# A Minibinder Meets a Helix-Turn-Helix Surface

Let's begin with the surface our binder covers. It belongs to a bacterial helix-turn-helix domain-containing protein and spreads over helices and neighbouring strands, mixing a tyrosine and nonpolar side chains with charged ones.

Here is the target: MNDLNQMRLLTIKEVSEMIQAKPATIYQWAETGVIPCFKLNGLLRFSEDDILAWIKNCKKESYLEYNTLADRRPRKGG

And here is the starting design, an 88-residue minibinder: SRRERALERIRFLLAIGADYILTAREQLADGDDVDDVEEDVRETFAMARRRIREFGRDVSGREARRFLRERRRLRRAAFEVVAAARAQ

Predicted complex (target, then binder):
């Protein structure tokens, strides 16, 4: 019903505070396509829902790679 | 094409630089440590330089130099933000 309350766009600073990563790191992730983002007329914004989903997906991948290097690299050729 | 993809990546790197100027202002307005902000600015623009040089191999040399000049302009603006905060 109230979709505007669920479509919160975050700045780099807000994402940095949410996930406790430096802005420089998040910019690097955005440039390489690791973290979902929006380009709005030269500004970077992040959907809160997309970030939460992204965190949840990263958590699952870390679990599968228990005690080893976790990464978004393609692990299969097919 | 390879050239079009390179231009897209370079434009995104420049957008990151421009966005970081605003981010640095927000951090400093919130009382973040100036040294930490300066380090973040330095890291972000160093990454941008490396990537623009990398993708620049797929554009003309004149274009690559123009993009690197724009990156330097944005970096200078970001450090002016830091310098203003240090003068406070």
């Amino acid at each position: 019903m109230n979709d505007l309350n669920q479509m919160r766009l975050l700045t780099i600073k807000e994402v940095s505070e949410m996930i406790q990563a430096k802005p420089a790191t998040i910019y690097q992730w955005a440039e390489t396509g690791v973290i979902p983002c929006f380009k709005l007329n030269g500004l970077l914004r992040f959907s809160e829902d997309d970030i939460l989903a992204w965190i949840k997906n990263c958590k699952k991948e870390s679990y599968l790679e228990y005690n080893t290097l976790a990464d978004r690299r393609p692990r299969k050729g097919g | 094409s390879r050239r079009e993809r390179a231009l897209e990546r370079i434009r995104f790197l420049l957008a990151i630089g421009a966005d970081y100027i605003l981010t640095a202002r927000e951090q400093l307005a919130d009382g973040d440590d100036v040294d930490d902000v300066e380090e973040d600015v330095r890291e972000t623009f160093a990454m941008a330089r490396r990537r623009i040089r990398e993708f620049g191999r797929d554009v003309s040399g004149r274009e690559a130099r123009r993009f690197l000049r724009e990156r330097r302009r944005l970096r200078r603006a970001a450090f002016e933000v830091v310098a203003a905060a240090r003068a406070q």

Structures and binding effects alike are computed with a model rather than measured.

The binder's first helix runs from the target's E31, past its Y27, to its K13, while the second helix reaches its K22. At each step, a script makes one or two substitutions in the best design so far, which we'll call the incumbent, and we compare the two. Substituted positions always belong to the binder.

## Along the binder's first helix

We start with A to Q at position 15 and T to V at position 23. For the complex, this is predicted to be an affinity-reducing change. The glutamine adds a hydrogen bond to target K39. The valine keeps threonine's contact with target I12, but loses P23 and the hydrogen bond to Y27. The missing hydroxyl may be the cost, although we can't separate the substitutions.

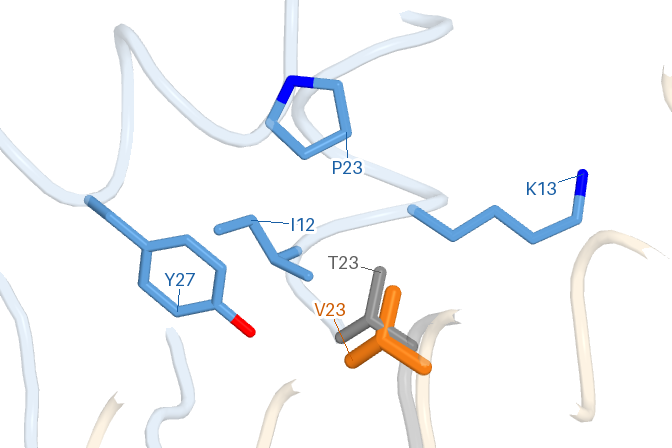
T to V at position 23, with the old side chain gray, the new one orange, and target I12, K13, P23 and Y27 blue. These views use one predicted model apiece and draw its polar contacts as dashes; the description keeps to bonds found in a majority of the models.

Next comes Q to R at position 27. This variant shows essentially unchanged binding in the model. Either side chain rests against target K13, and the added positive charge finds no new partner. We keep the starting design.

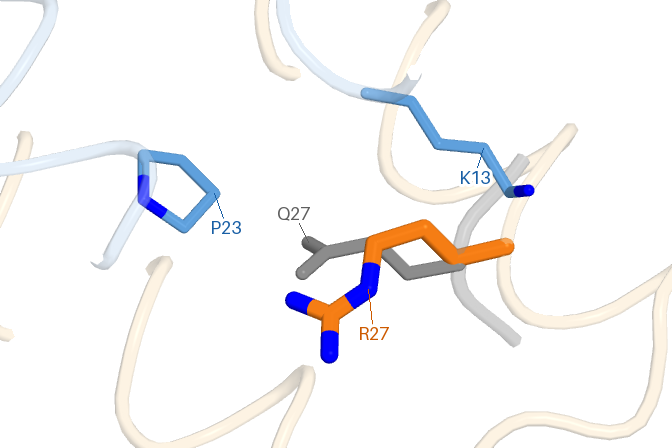
Q to R at position 27, beside target K13 and P23.

Now take Q to M at position 27. The predicted change in binding is an increase. Methionine keeps target K13 and also reaches P23, while binder D40 gains contact with that proline and a hydrogen bond to the backbone of target A24. A flexible nonpolar chain plausibly suits the proline ring and the lysine's hydrocarbon stem. This becomes the incumbent.

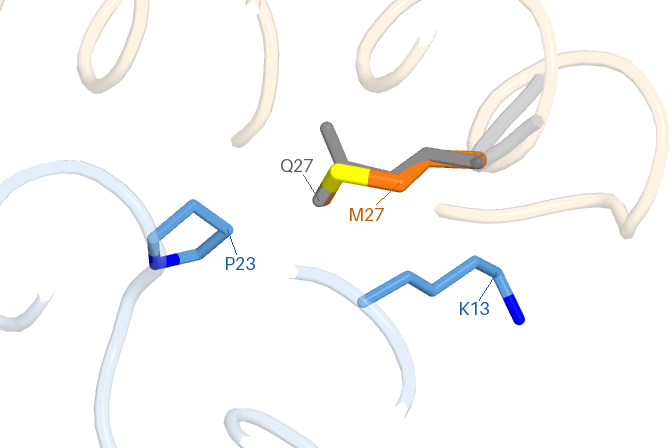
Q to M at position 27, beside target K13 and P23.

The next step pairs F to V at position 12 with M to T at position 27. The modelled effect is strongly affinity-reducing. The phenylalanine lies against target A30, E31, K39 and L44, and the methionine against K13 and P23. Shortening both probably strips away packing, but the variant can't be placed reliably, so we have no new contacts to inspect.

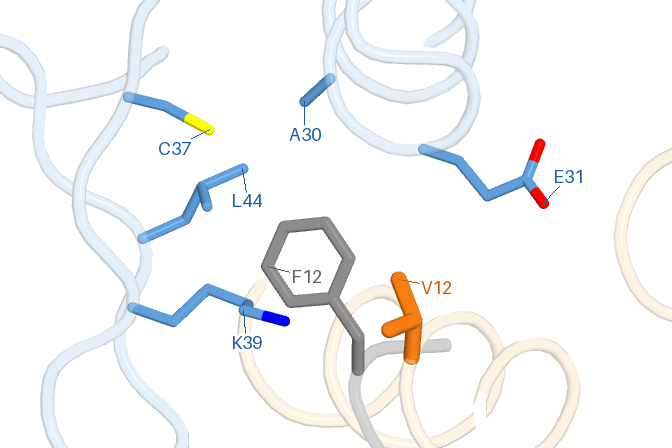
F to V at position 12, with target A30, E31, C37, K39 and L44.

What about T to D at position 23? The variant shows far poorer predicted binding. Threonine touches target I12 and hydrogen-bonds to Y27, whereas aspartate yields no trustworthy arrangement of the complex. A charge may be hard to accommodate beside that isoleucine.

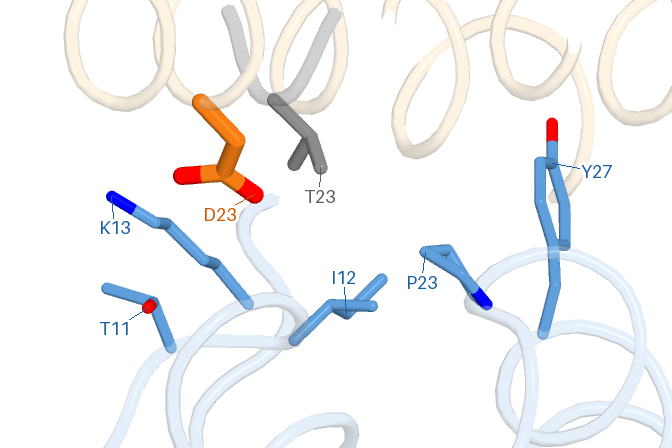
T to D at position 23, with target I12, P23 and Y27.

## Across to the second helix

With E to S at position 43, the computed change in binding is essentially none. Glutamate forms a salt bridge with target K22 and touches A24, while serine only grazes A24. Apparently that salt bridge adds little, perhaps because water competes for the charges. The incumbent stays.

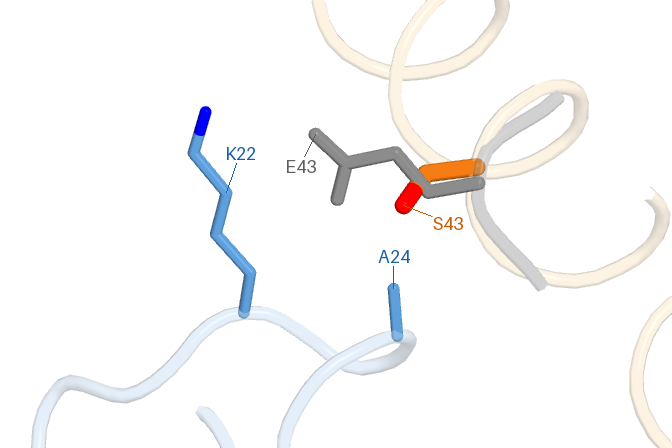
E to S at position 43, near target K22 and A24.

A turn along, we try M to Y at position 47. This is predicted to be affinity-enhancing. Methionine leans on target Y27; tyrosine instead lies against Q28 and E31 and hydrogen-bonds to E31. A broad ring with a polar tip seems to suit this polar patch, even though binder T44 and R51 give up some packing. We carry it forward alongside binder M27.

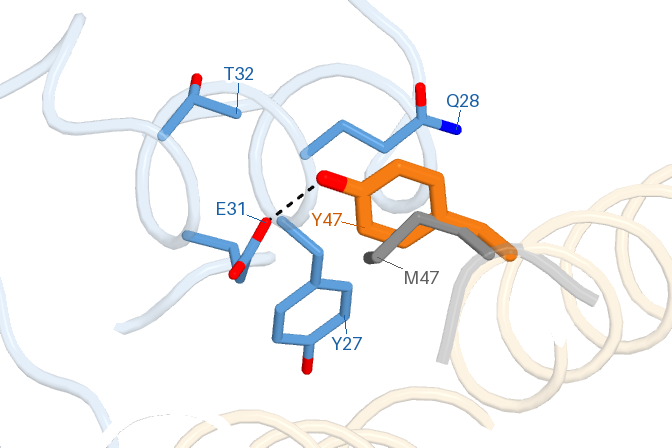
M to Y at position 47, with target Y27, Q28, E31 and T32.

## Around the target's Y27 and E31

Back on the first helix, consider T to L at position 23. The variant shows poorer modelled binding. Leucine touches target K13 and P23 as well as I12, but can't hydrogen-bond to Y27, and binder D19 loses its packing against that ring. Extra nonpolar contact apparently doesn't replace a small, well-placed hydroxyl.

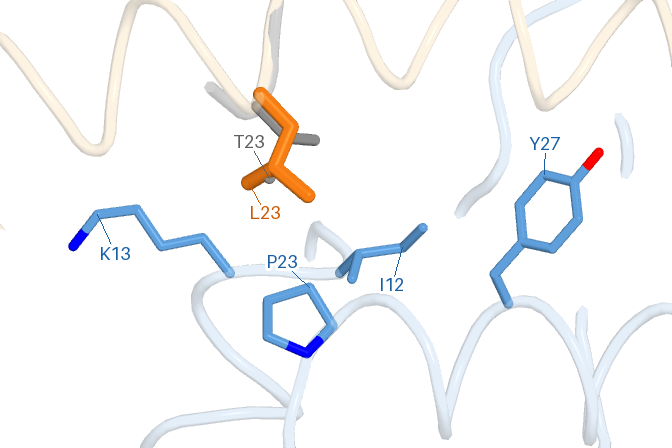
T to L at position 23, among target I12, K13, P23 and Y27.

Now we combine F to Y at position 12 with E to M at position 43. The predicted change in binding is a decrease. The ring keeps target E31 and K39 but loses A30, C37 and L44, and methionine gives up the salt bridge to K22. Binder D19 and Y20 also lose hydrogen bonds to target Y27. Since position 43 tolerates serine, we might suspect the tyrosine, but this step doesn't isolate it.

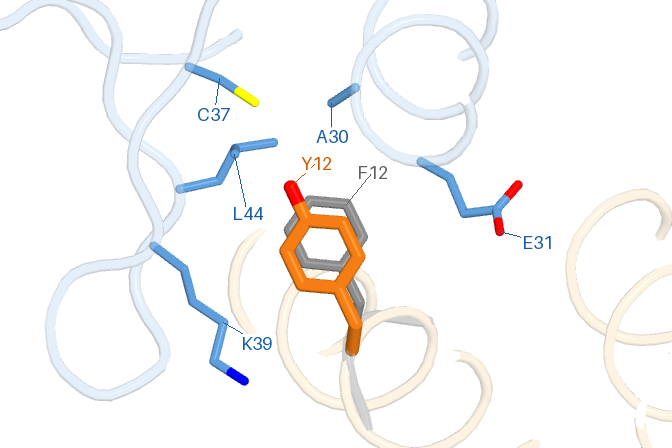
F to Y at position 12, with target A30, E31, C37, K39 and L44.

Next door is L to P at position 13, computed to be a strongly affinity-reducing change. Leucine's packing against target E31 all but disappears, and binder R9 loses its hydrogen bond to that residue's backbone. Proline lacks the amide hydrogen a helix relies on, so local distortion is a likely cause.

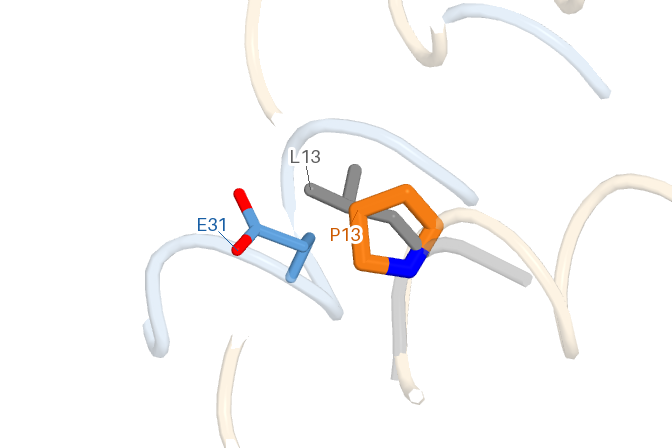
L to P at position 13, beside target E31.

With E to V at position 43, the variant shows about the same predicted binding. Valine holds the contact with target A24 and drops the salt bridge to K22, which again looks dispensable. We don't carry it forward.

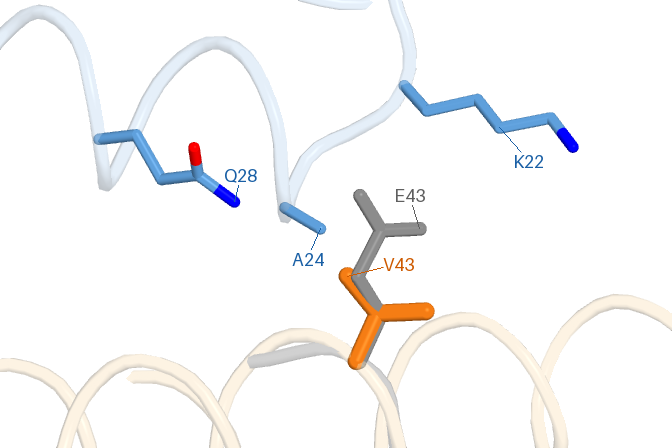
E to V at position 43, near target K22, A24 and Q28.

Then comes L to F at position 13. The modelled change in binding is a large decrease. Phenylalanine still meets target E31, and its backbone gains a hydrogen bond to Y27, but binder F12 comes away from target L44. The bulkier ring may disturb its neighbour, though the contacts hardly explain so large a drop.

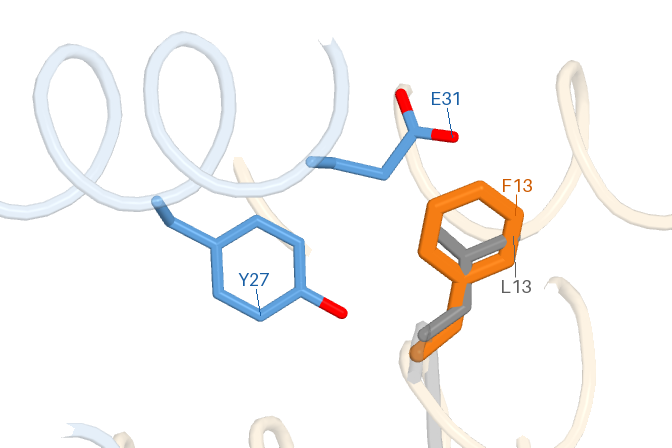
L to F at position 13, beside target Y27 and E31.

## Where the target's helices meet its strands

Let's turn to D to I at position 19. The prediction is a sharply affinity-reducing change. Aspartate hydrogen-bonds to target Y27 and the backbone of L44, and forms a salt bridge with R45. Isoleucine's side chain can do none of this, which may be why no dependable model of the complex emerges.

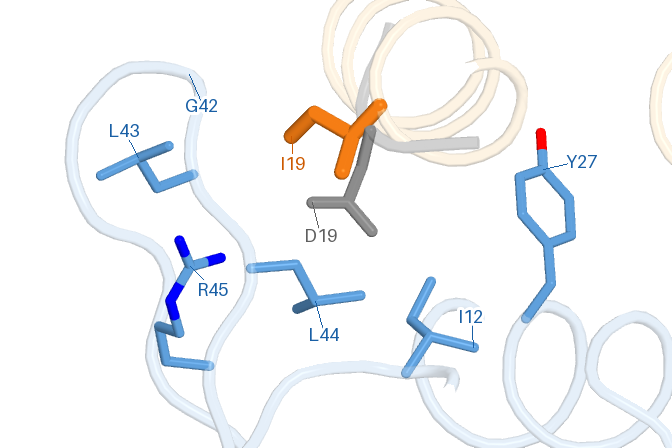
D to I at position 19, with target Y27, L43, L44 and R45.

Our next step is Y to Q at position 47. This variant shows much poorer computed binding. Glutamine only brushes target Q28, losing both the ring's packing and its hydrogen bond to E31. Polarity alone seems insufficient here without tyrosine's reach and flat surface.

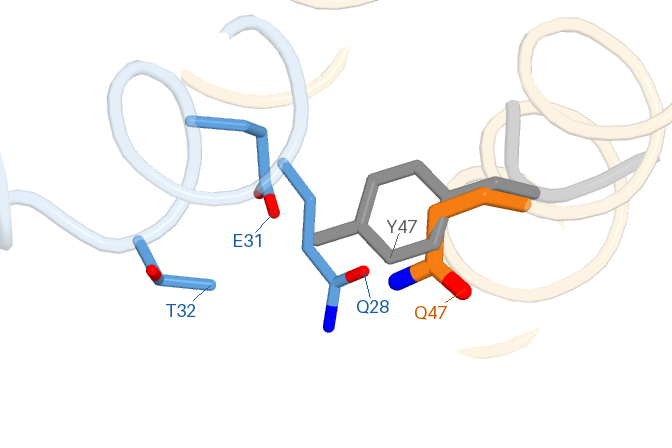
Y to Q at position 47, near target Q28, E31 and T32.

For D to M at position 19, the predicted change in binding is a steep decrease. Methionine settles against target L43 and L44, but aspartate's hydrogen bonds and salt bridge are gone, and binder F12 loses target A30. Taken with isoleucine, this suggests that the site needs its polar network, however greasy the nearby leucines look.

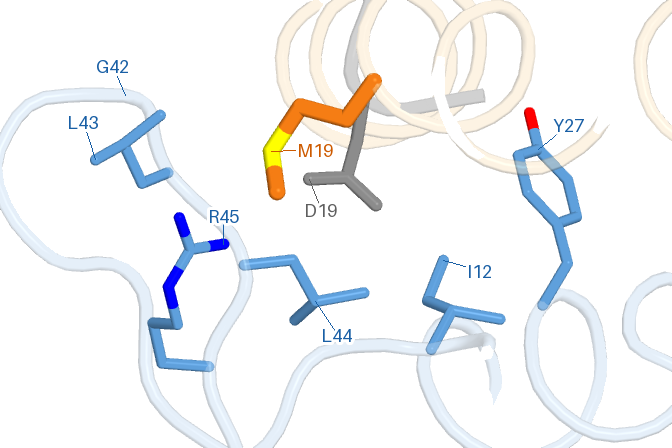
D to M at position 19, with target Y27, L43, L44 and R45.

Now F to W at position 12, which is roughly affinity-neutral in the model. Tryptophan keeps target C37, K39 and L44, and trades packing against A30 and E31 for a hydrogen bond to the A30 backbone. Meanwhile, target Y27 loses hydrogen bonds to binder D19 and Y20 but gains one to the backbone of binder L13. These shifts may cancel, and the incumbent keeps phenylalanine.

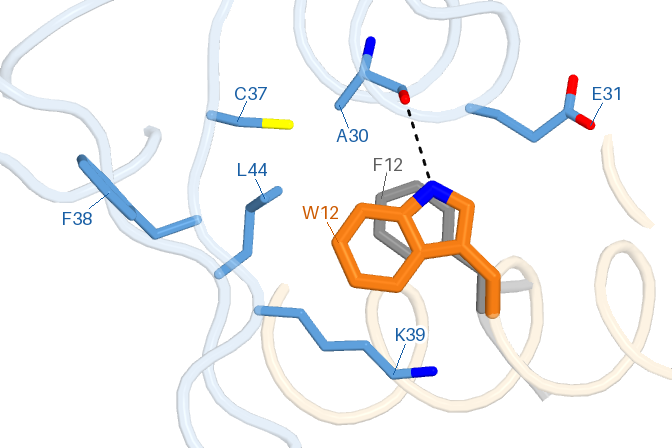
F to W at position 12, with target A30, E31, C37, K39 and L44.

## Toward the target's K13 and K22

Here we have E to W at position 26. The variant shows far poorer binding in the prediction. Glutamate lies along target K13, whereas tryptophan contacts T11 instead. Losing a negative charge near the lysine could matter, as could the added bulk, but this modest contact change leaves the cause uncertain.

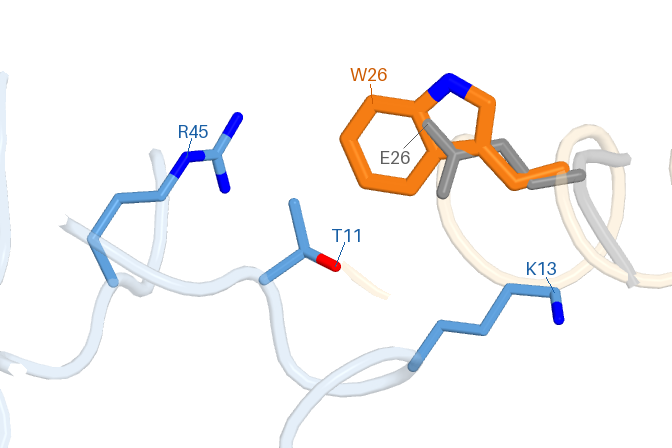
E to W at position 26, near target T11, K13 and R45.

Next we pair Y to M at position 20 with L to V at position 22. The computed change in binding is an increase. Methionine keeps the packing and backbone hydrogen bond to target Y27 while releasing P23, and valine, like leucine, only skims target L43. Target Y27 also gains a hydrogen bond with the backbone of binder D19 and regains contact with binder T44. Perhaps slimmer side chains let the helices settle around it. We can't credit either substitution alone, and both enter the incumbent.

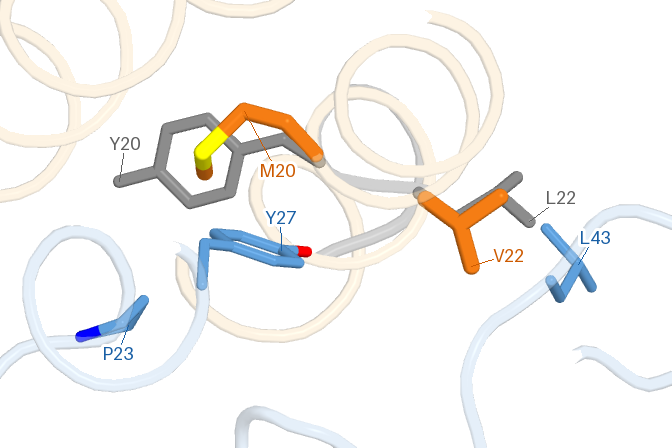
Y to M at position 20 and L to V at position 22, with target P23, Y27 and L43.

Then we try E to D at position 43, predicted to be about affinity-neutral. The shorter aspartate loses the salt bridge to target K22, and binder E39 picks it up, possibly compensating. The incumbent stands.

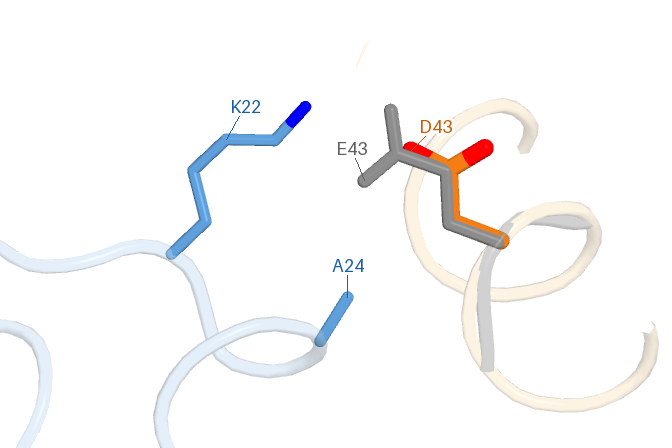
E to D at position 43, near target K22 and A24.

## The interface as a whole

Our best design therefore carries Y to M at position 20, L to V at position 22, Q to M at position 27 and M to Y at position 47. It is predicted to bind far better than the start, and its interface is modelled with confidence.

Here is its sequence: SRRERALERIRFLLAIGADMIVTAREMLADGDDVDDVEEDVRETFAYARRRIREFGRDVSGREARRFLRERRRLRRAAFEVVAAARAQ

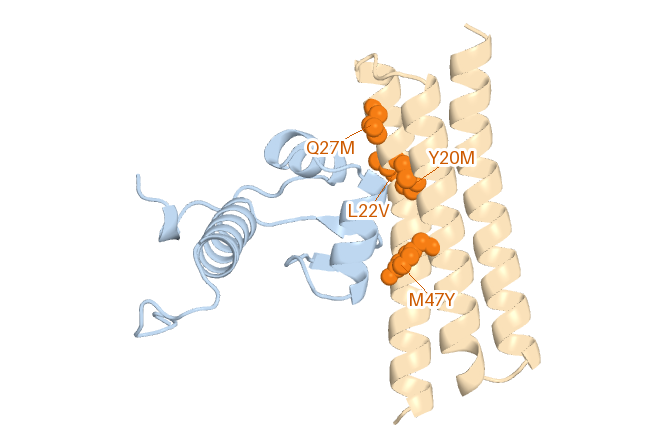
The final complex, with the target pale blue, the binder pale orange, and side chains that differ from the start as orange spheres.

So what does this target want? At the centre, the predictions favor precise polar contacts: aspartate at binder position 19, linking target Y27, L44 and R45, and threonine at 23, hydrogen-bonding to the same tyrosine. Around them, they favor phenylalanine or tryptophan at 12, leucine at 13, methionine at 27 to span target K13 and P23, and tyrosine at 47 to reach target Q28 and E31. Methionine at 20 and valine at 22 are supported only as a pair, while position 43 tolerates serine, valine or aspartate.

The predictions argue against nonpolar replacements at 19, leucine or aspartate at 23, proline or phenylalanine at 13, tryptophan in place of glutamate at 26, and glutamine at 47. Overall, they favor refining the surrounding packing while preserving the polar network around the target's Y27.